# Reading a nanobody interface, swap by swap

The target is a LuxR family transcriptional regulator from Truepera.

Target sequence: MHVWVFSDVRLLQRGLIELVTHLGFTAHAIHTPEVEVALWHLKRTAPPFPPPPPLPTLALFSGTEDDVIRLLQRGYRGYLSPQDDDAQLFKALQALRRGEIWASRELLTRTIGSLSTPQLTEREREVLGLLAQGLSNRAIGERLGISERTVKTHVANLFDKFGVRTRLELAAQVQP

Starting nanobody, numbered sequentially rather than by an antibody scheme: EVQLVESGGGLVQAGGSLRLSCVASGITISDNLMAWYRQPPGNERDWVATILISYTQYADSVKGRFTVSRDNAKNTLYLQMNSLEPEDTATYYCWDSYYDIWGQGTLVTVSS

A model of the two together, with the target as the first chain:
Amino acid sequence: MHVWVFSDVRLLQRGLIELVTHLGFTAHAIHTPEVEVALWHLKRTAPPFPPPPPLPTLALFSGTEDDVIRLLQRGYRGYLSPQDDDAQLFKALQALRRGEIWASRELLTRTIGSLSTPQLTEREREVLGLLAQGLSNRAIGERLGISERTVKTHVANLFDKFGVRTRLELAAQVQP
Amino acid sequence: EVQLVESGGGLVQAGGSLRLSCVASGITISDNLMAWYRQPPGNERDWVATILISYTQYADSVKGRFTVSRDNAKNTLYLQMNSLEPEDTATYYCWDSYYDIWGQGTLVTVSS
Repeated sequence: MHVWVFSDVRLLQRGLIELVTHLGFTAHAIHTPEVEVALWHLKRTAPPFPPPPPLPTLALFSGTEDDVIRLLQRGYRGYLSPQDDDAQLFKALQALRRGEIWASRELLTRTIGSLSTPQLTEREREVLGLLAQGLSNRAIGERLGISERTVKTHVANLFDKFGVRTRLELAAQVQP
Repeated sequence: EVQLVESGGGLVQAGGSLRLSCVASGITISDNLMAWYRQPPGNERDWVATILISYTQYADSVKGRFTVSRDNAKNTLYLQMNSLEPEDTATYYCWDSYYDIWGQGTLVTVSS
């Protein structure tokens, strides 16, 4: 496994490269085409965090549970504390390579709850976004290239998933 | 003293271009993870672009229009902004991750 190792603390960068190499992986100090996952150590204590690179990224830092939620919302796919051991680092990197997320179930639930309460299909998300903008079912259908009847089906599924009974209540679910 | 100082902001018509500069003093910025952020009027800071050694990344809203670069000899970070749109109106900030410092910001106003 090829791992891109970054730290904004120079001596820790060297230590993490050696640790990842000792675990039997190939560590890269810079981004290369071969990297499959990233391990990014962040010393920042305050948001906004930069988003991860477009590959599975494990964030290593010491922070609050709320900070971890913000990192996951930014697109990081795992979190590891500096207090965790090298066995957990090994497992976390392998999990990310498999497309899994490395975070506690509670953190994942809170992260998903902060973005969207129910699990939505891609089409349901598109319909909800346009509905929240005030478009009619007909206008949504024209925008998405689907029939008004198909839009009504998606809207009905959204009602069930959010547990609401009116279009106005549904639109209110996406307001900040 | 350690500082980042942005410049190059101003008023520009939609479709126009600006080049922002972020001059670092008291630190060396070569090889640092650095980023540009922007704060639209009445909104929170939002990420624009990141630069590292051999790596750049852009927000979807600016990809293809903005280019981040660095001149290590001048200790300066740049943001080239092309095809500007009214929604690009914001105060632009540079940030250095190693020192966790921000510049004061430079205002960009894009008129329709």

Every structure and binding outcome here is a computational prediction, and none comes from an experiment.

## The aromatic side chains of CDR3 and CDR2

Round 1: What does Tyr98→Asn do in the binder's CDR3 loop?

Prediction: The swap is computed to be about neutral. Tyr98 lies against the target's Phe6, Asp8 and Arg10, while Asn keeps only Asp8 of the three. The backbone hydrogen bond to target Lys43 survives, and the ring appears dispensable. The starting design remains the running best.

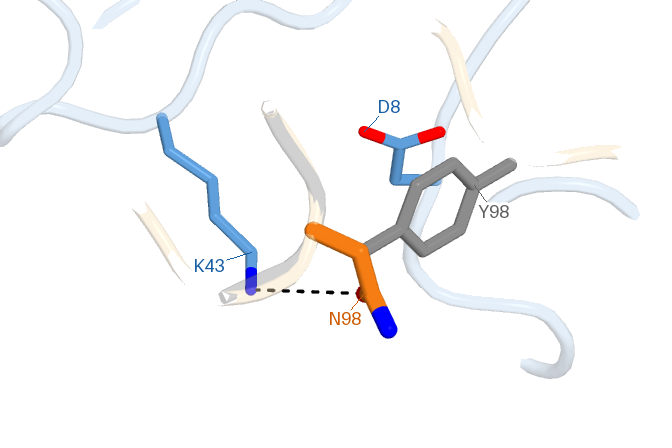
Tyr98→Asn near target Asp8 and Lys43, with the old binder overlaid on the new pose, the old side chain gray, the new one orange and target residues blue. The close-ups each come from a single predicted structure, whose polar contacts are dashed; a bond that most other predictions lack is treated as absent in the text.

Round 2: How does Tyr55→Asn/Tyr98→Phe fare, changing CDR2 and CDR3 together?

Prediction: It underperforms badly in silico. The binder's Tyr55 had nestled among target Trp4, His31, Pro53 and Pro54, a surface that a small amide would struggle to cover. The variant has no reliable bound structure, and this round alone cannot divide the blame.

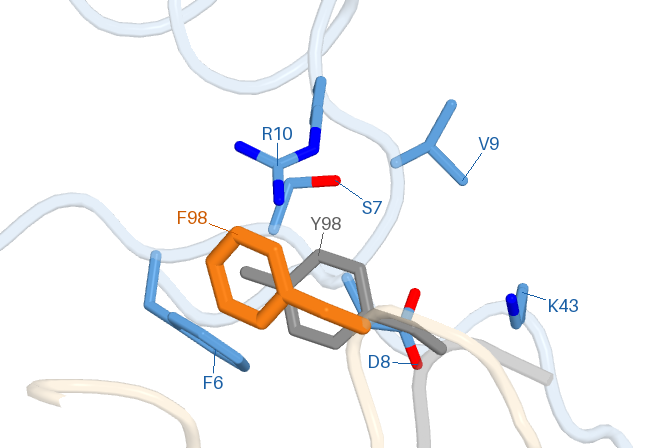
The Tyr98→Phe swap, with target residues Phe6 through Arg10 and Lys43.

Round 3: What about Tyr55→Lys/Tyr98→Leu at the same positions?

Prediction: This pair is predicted to bind far worse than the running best. Both rings are gone, one from beside target Trp4 and one from beside Phe6, and the variant cannot be placed with confidence. A flexible, charged lysine is plausibly a poor substitute for a flat ring among aromatics and prolines.

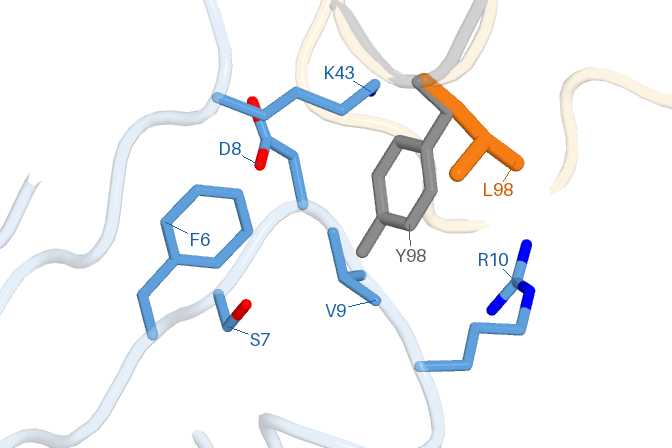
Tyr98→Leu overlaid on the earlier pose, near target Phe6, Asp8, Arg10 and Lys43.

## CDR1 and the target's aromatic strands

Round 4: What happens with Leu33→Ala/Gln57→Leu, in CDR1 and CDR2?

Prediction: The combination is computed to be strongly unfavorable. The binder's Leu33 had rested on target Phe6 and Trp40, and its Gln57 had hydrogen-bonded to the backbone of target Pro52. Alanine offers less surface and leucine has no polar tip, so either loss could matter. No dependable pose emerges.

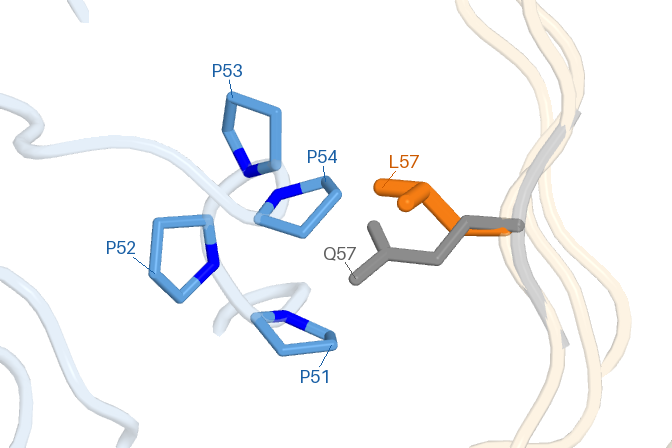
Gln57→Leu overlaid on the earlier pose, beside target Pro51 through Pro54.

Round 5: And Leu33→Val on its own?

Prediction: Binding is predicted to be much worse, with no trustworthy placement on the target. Valine is still hydrophobic, but it is shorter and branches next to the backbone. The likely lesson is that position 33 needs enough reach to meet the target's Phe6 and Trp40.

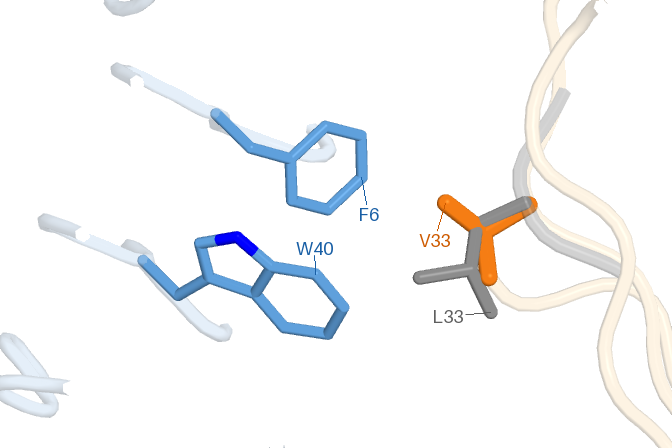
Leu33→Val overlaid on the earlier pose, with target Phe6 and Trp40.

## Around the target's Asp8 and proline stretch

Round 6: What comes of Ser97→Glu in CDR3?

Prediction: The variant underperforms in silico. Ser97 used its backbone to hydrogen-bond to target Lys43. Glu also bonds to that residue, but brings a negative charge close to target Asp8, which probably repels it. The binder shifts, gaining contacts with target Lys43 and Pro48 while its Asn32 and Tyr98 lose their hold on Arg10.

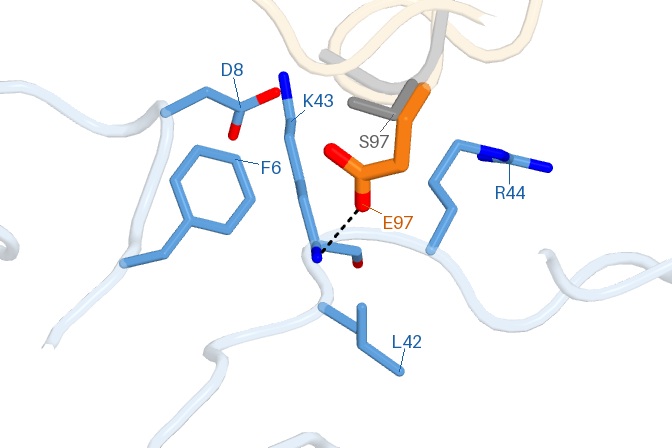
Ser97→Glu near target Asp8, Lys43 and Arg44, with the old binder overlaid on the new pose.

Round 7: How does Tyr98→Phe behave alone?

Prediction: Computed binding is essentially unchanged, and the running best keeps Tyr. Phe covers the same target residues, Phe6, Asp8 and Arg10, and retains the backbone bond to Lys43. The hydroxyl seems to add little, which points to Tyr55→Asn as the trouble in round 2.

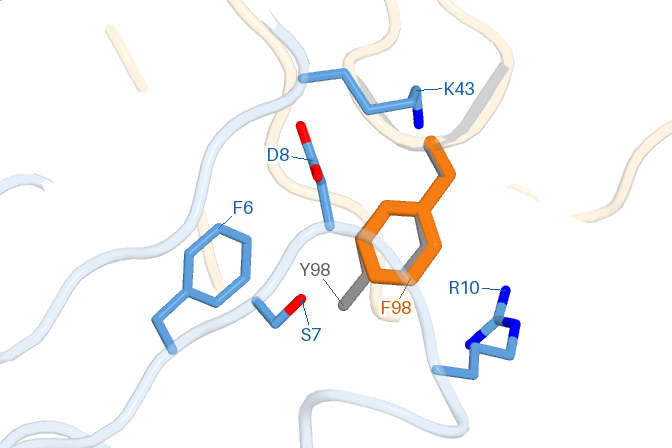
Tyr98→Phe near target Phe6, Asp8, Arg10 and Lys43, with the old binder overlaid on the new pose.

Round 8: What does Tyr55→Ser do in CDR2?

Prediction: This swap is computed to be highly unfavorable, and it leaves no credible pose. Serine is presumably too small to span the target's Trp4, His31, Pro53 and Pro54 as tyrosine did. With nothing else changed, the result supports the idea that the ring at 55 is an anchor.

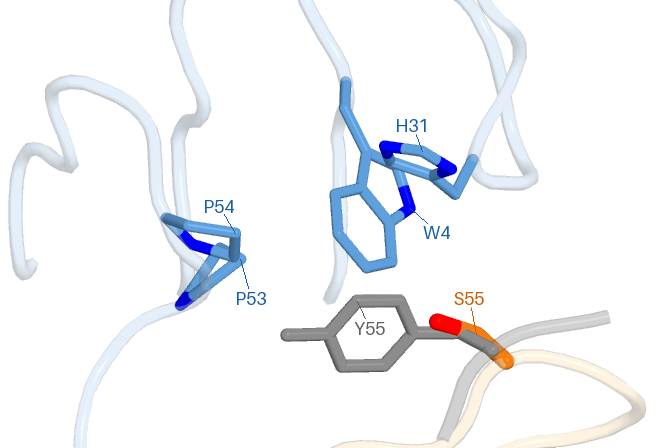
Tyr55→Ser overlaid on the earlier pose, among target Trp4, His31, Pro53 and Pro54.

Round 9: Where does Gln57→Val/Trp95→Gln, in CDR2 and CDR3, leave the design?

Prediction: It is predicted to bind far worse, and its position on the target is uncertain. Valine's side chain cannot replace the hydrogen bond to target Pro52, and glutamine lacks the broad ring that Trp95 laid against target Arg44 and Pro50. The two effects cannot be separated here.

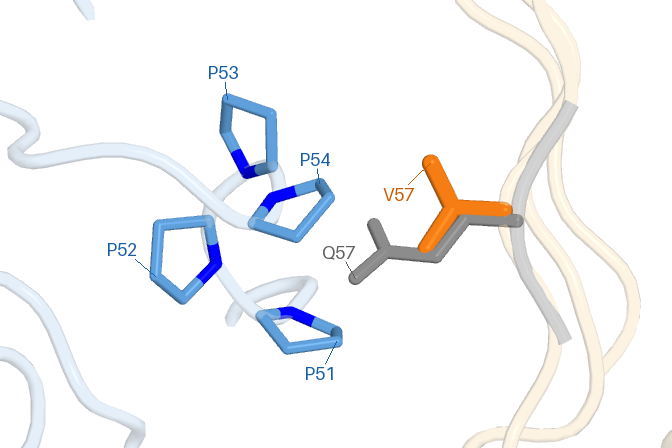
Gln57→Val overlaid on the earlier pose, alongside target Pro51 through Pro54.

Round 10: What about Trp95→Gln/Ser97→Arg, both in CDR3?

Prediction: The pair underperforms by a wide margin in silico. Arg97 forms a salt bridge with target Asp8, touches Pro50 and hydrogen-bonds to Lys43. Gln95, however, makes no lasting contact, and the binder's Leu33 and Ile53 lose their packing against target Trp40 and Ile30, respectively. Losing the tryptophan may outweigh the salt bridge, or arginine may itself be too bulky.

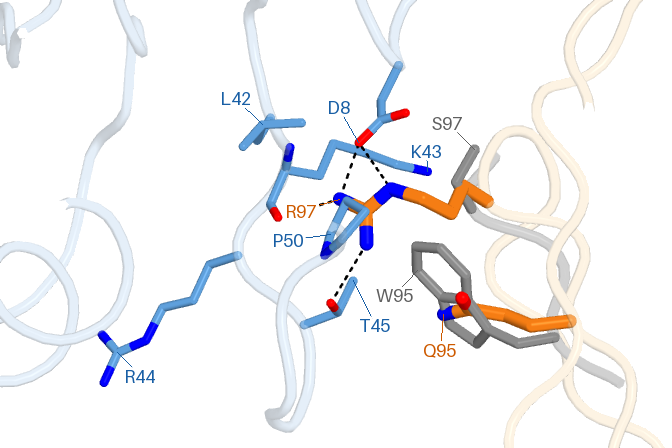
Trp95→Gln/Ser97→Arg, with target Asp8, Lys43, Arg44 and Pro50.

Round 11: How does Ser97→Asn fare?

Prediction: It outperforms the starting design in silico and becomes the running best. Where serine bonded only to target Lys43, Asn97 hydrogen-bonds to both Asp8 and the Lys43 backbone. A compact, neutral amide can donate a bond to the acid, which likely explains why it suits a site where glutamate did not.

The pose shifts as well. The binder's Asn32 settles against target Asp8, the Leu33 backbone bonds to that same residue, and Leu52 reaches target Trp40. In exchange, Asn32 and Tyr98 let go of target Arg10, and Tyr55 of target Pro54.

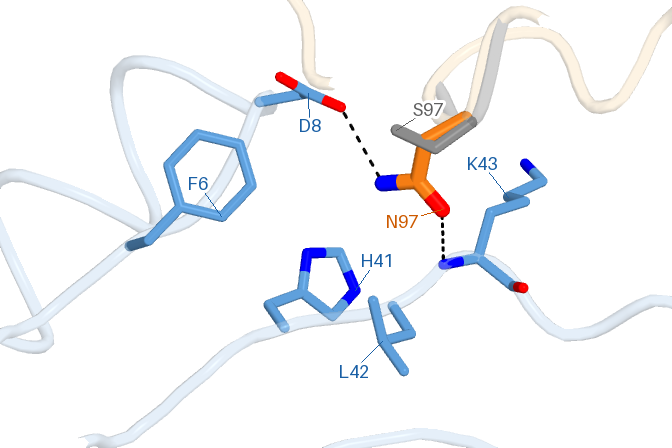
Ser97→Asn near target Asp8, His41 and Lys43, with the old binder overlaid on the new pose.

Round 12: What follows from Asn97→Tyr?

Prediction: Tyrosine is computed to be very unfavorable, so Asn97 stays. The ring presses against target Asp8, Leu42, Lys43 and Pro50 and the bond to the Lys43 backbone persists, but the one to Asp8 goes. As the binder moves, Leu33 and framework Tyr37 also lose their hydrogen bonds to target Asp8 and Pro48, respectively. The added packing apparently cannot pay for the disrupted polar network.

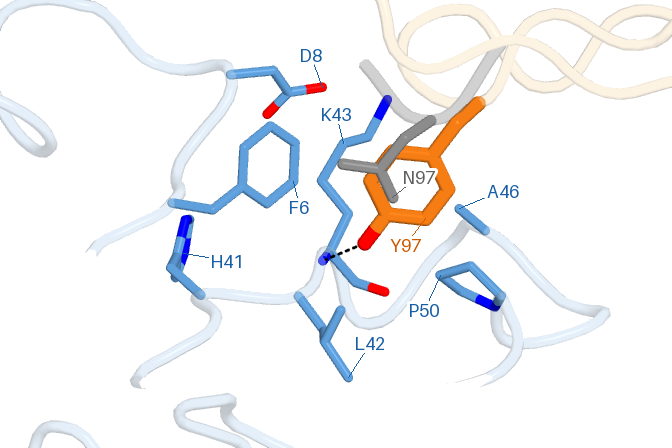
Asn97→Tyr among target Asp8, Leu42, Lys43 and Pro50.

## CDR2 and the surface near Ile30

Round 13: What is the effect of Leu52→Glu in CDR2?

Prediction: The variant is predicted to bind worse. Leu52 sat against target Phe6 and Trp40, whereas Glu meets only Phe6. The binder's Ser54 and Tyr55 gain contacts, but CDR3 loses hydrogen bonds to target Lys43 and Asp8. Holding a charge against an aromatic surface, partly away from water, is probably costly.

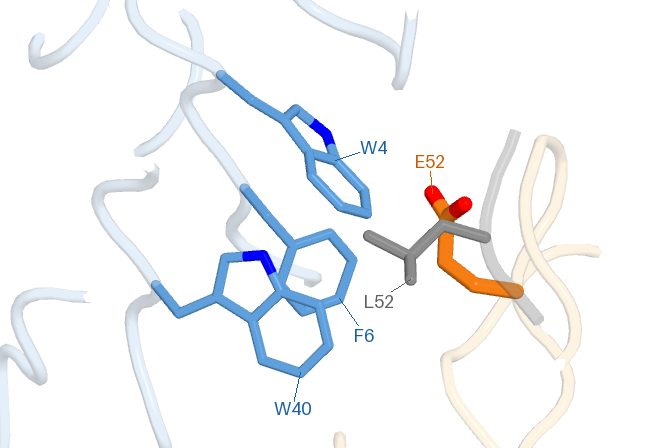
Leu52→Glu, with target Trp4, Phe6 and Trp40.

Round 14: And Ile53→Pro, next door?

Prediction: The swap is computed to be favorable and joins Asn97 in the running best. Ile53 only grazed target Ile30, and proline merely brushes Ile30 and Phe6. The gains lie elsewhere: the binder's Leu52 meets target Trp4, Ser54 meets target Ile30, and Asn97 adds a bond to the backbone of target His41. Proline restricts backbone motion, so it may hold the loop in a shape that seats its neighbors better.

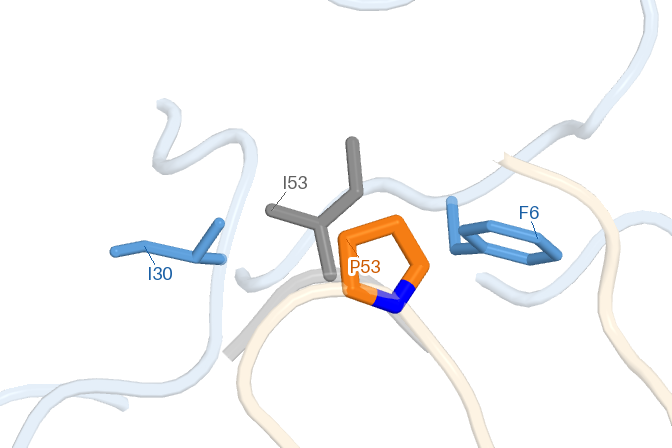
Ile53→Pro beside target Phe6 and Ile30.

Round 15: What does Thr56→Ile do, further along CDR2?

Prediction: It performs about level with the running best in silico and is not kept. Neither threonine nor isoleucine stays in contact with the target, so the added hydrophobic surface seems to have no partner.

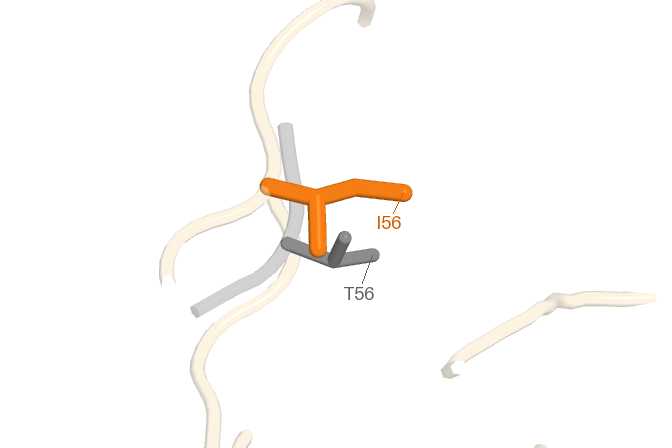
Thr56→Ile, with no target residue near enough to draw.

## CDR1 and the surface from Phe6 to Arg10

Round 16: How does Leu33→His fare in CDR1?

Prediction: Predicted binding hardly changes, and Leu33 stays. Histidine preserves the packing against target Phe6 and Trp40 and the backbone bond to Asp8. It adds target Pro50, while the binder's Asn32 slips off Asp8. Although the background differs from round 5, the contrast with valine suggests that reach and shape count for more than hydrophobicity alone.

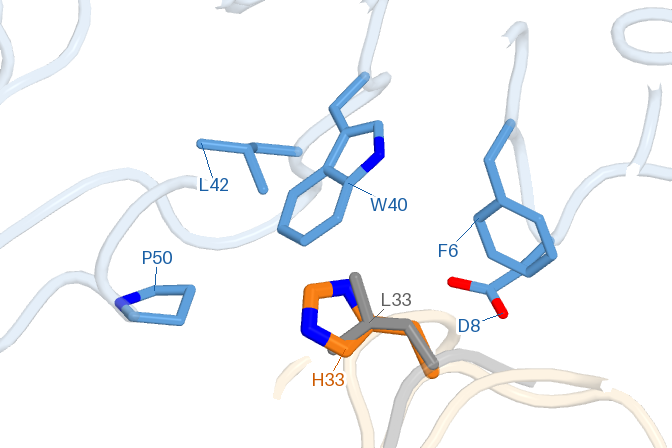
Leu33→His among target Phe6, Asp8, Trp40 and Pro50.

Round 17: What happens with Thr28→Asp/Asp31→Asn, also in CDR1?

Prediction: The pair outperforms the running best in silico and is carried forward. Position 28 has no stable target contact before or after. Asp31 had a salt bridge with target Arg10, whereas Asn31 only skims Phe6, Asp8 and Arg10. The binder's Asn97 gains packing against Asp8, but the contacts do not really explain the improvement, and neither swap can be credited alone.

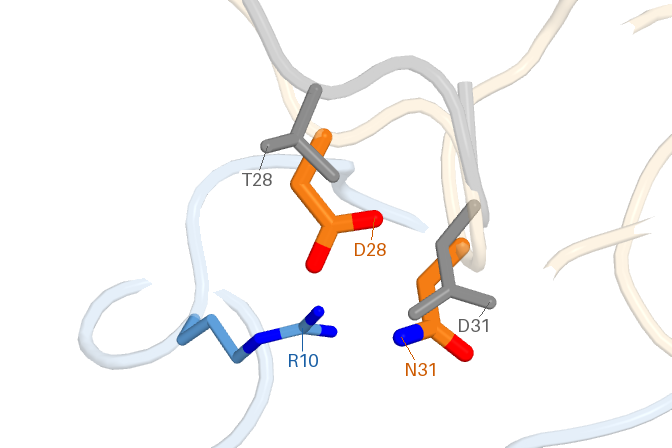
Thr28→Asp/Asp31→Asn, with target Arg10.

## The whole interface

The overall best design carries Thr28→Asp/Asp31→Asn/Ile53→Pro/Ser97→Asn. It is predicted to bind far better than the start, and its interface is modelled with confidence.

Final sequence: EVQLVESGGGLVQAGGSLRLSCVASGIDISNNLMAWYRQPPGNERDWVATILPSYTQYADSVKGRFTVSRDNAKNTLYLQMNSLEPEDTATYYCWDNYYDIWGQGTLVTVSS

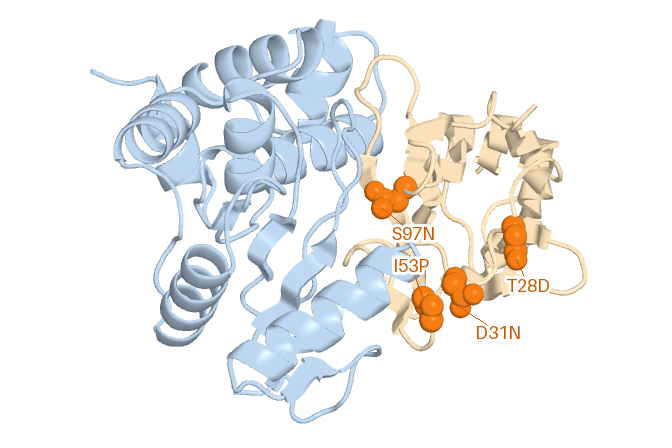
The final complex, with the target pale blue, the binder pale orange and the side chains that differ from the start as orange spheres.

The predictions favor a binder that covers the target's aromatic strands. That means a ring at 55 against target Trp4 and His31, a nonpolar side chain at 52 across Trp4, Phe6 and Trp40, and the reach of Leu or His at 33. At 97 they favor a compact, neutral amide that links target Asp8 to the backbone of His41 and Lys43. Proline is preferred at 53, possibly for loop shape, and Asp28 and Asn31 are favored as a pair.

Along the target's prolines, the modelled interface uses the binder's Tyr37, Trp47, Gln57, Trp95 and Trp102. None was swapped alone, but every pair that replaced Gln57 or Trp95 was computed to be strongly unfavorable. There appears to be more freedom at 56 and 98.

The predictions argue against removing the ring at 55, shortening 33, placing an acid at 52 or 97, or crowding 97 with a bulky side chain, even one that makes more contacts.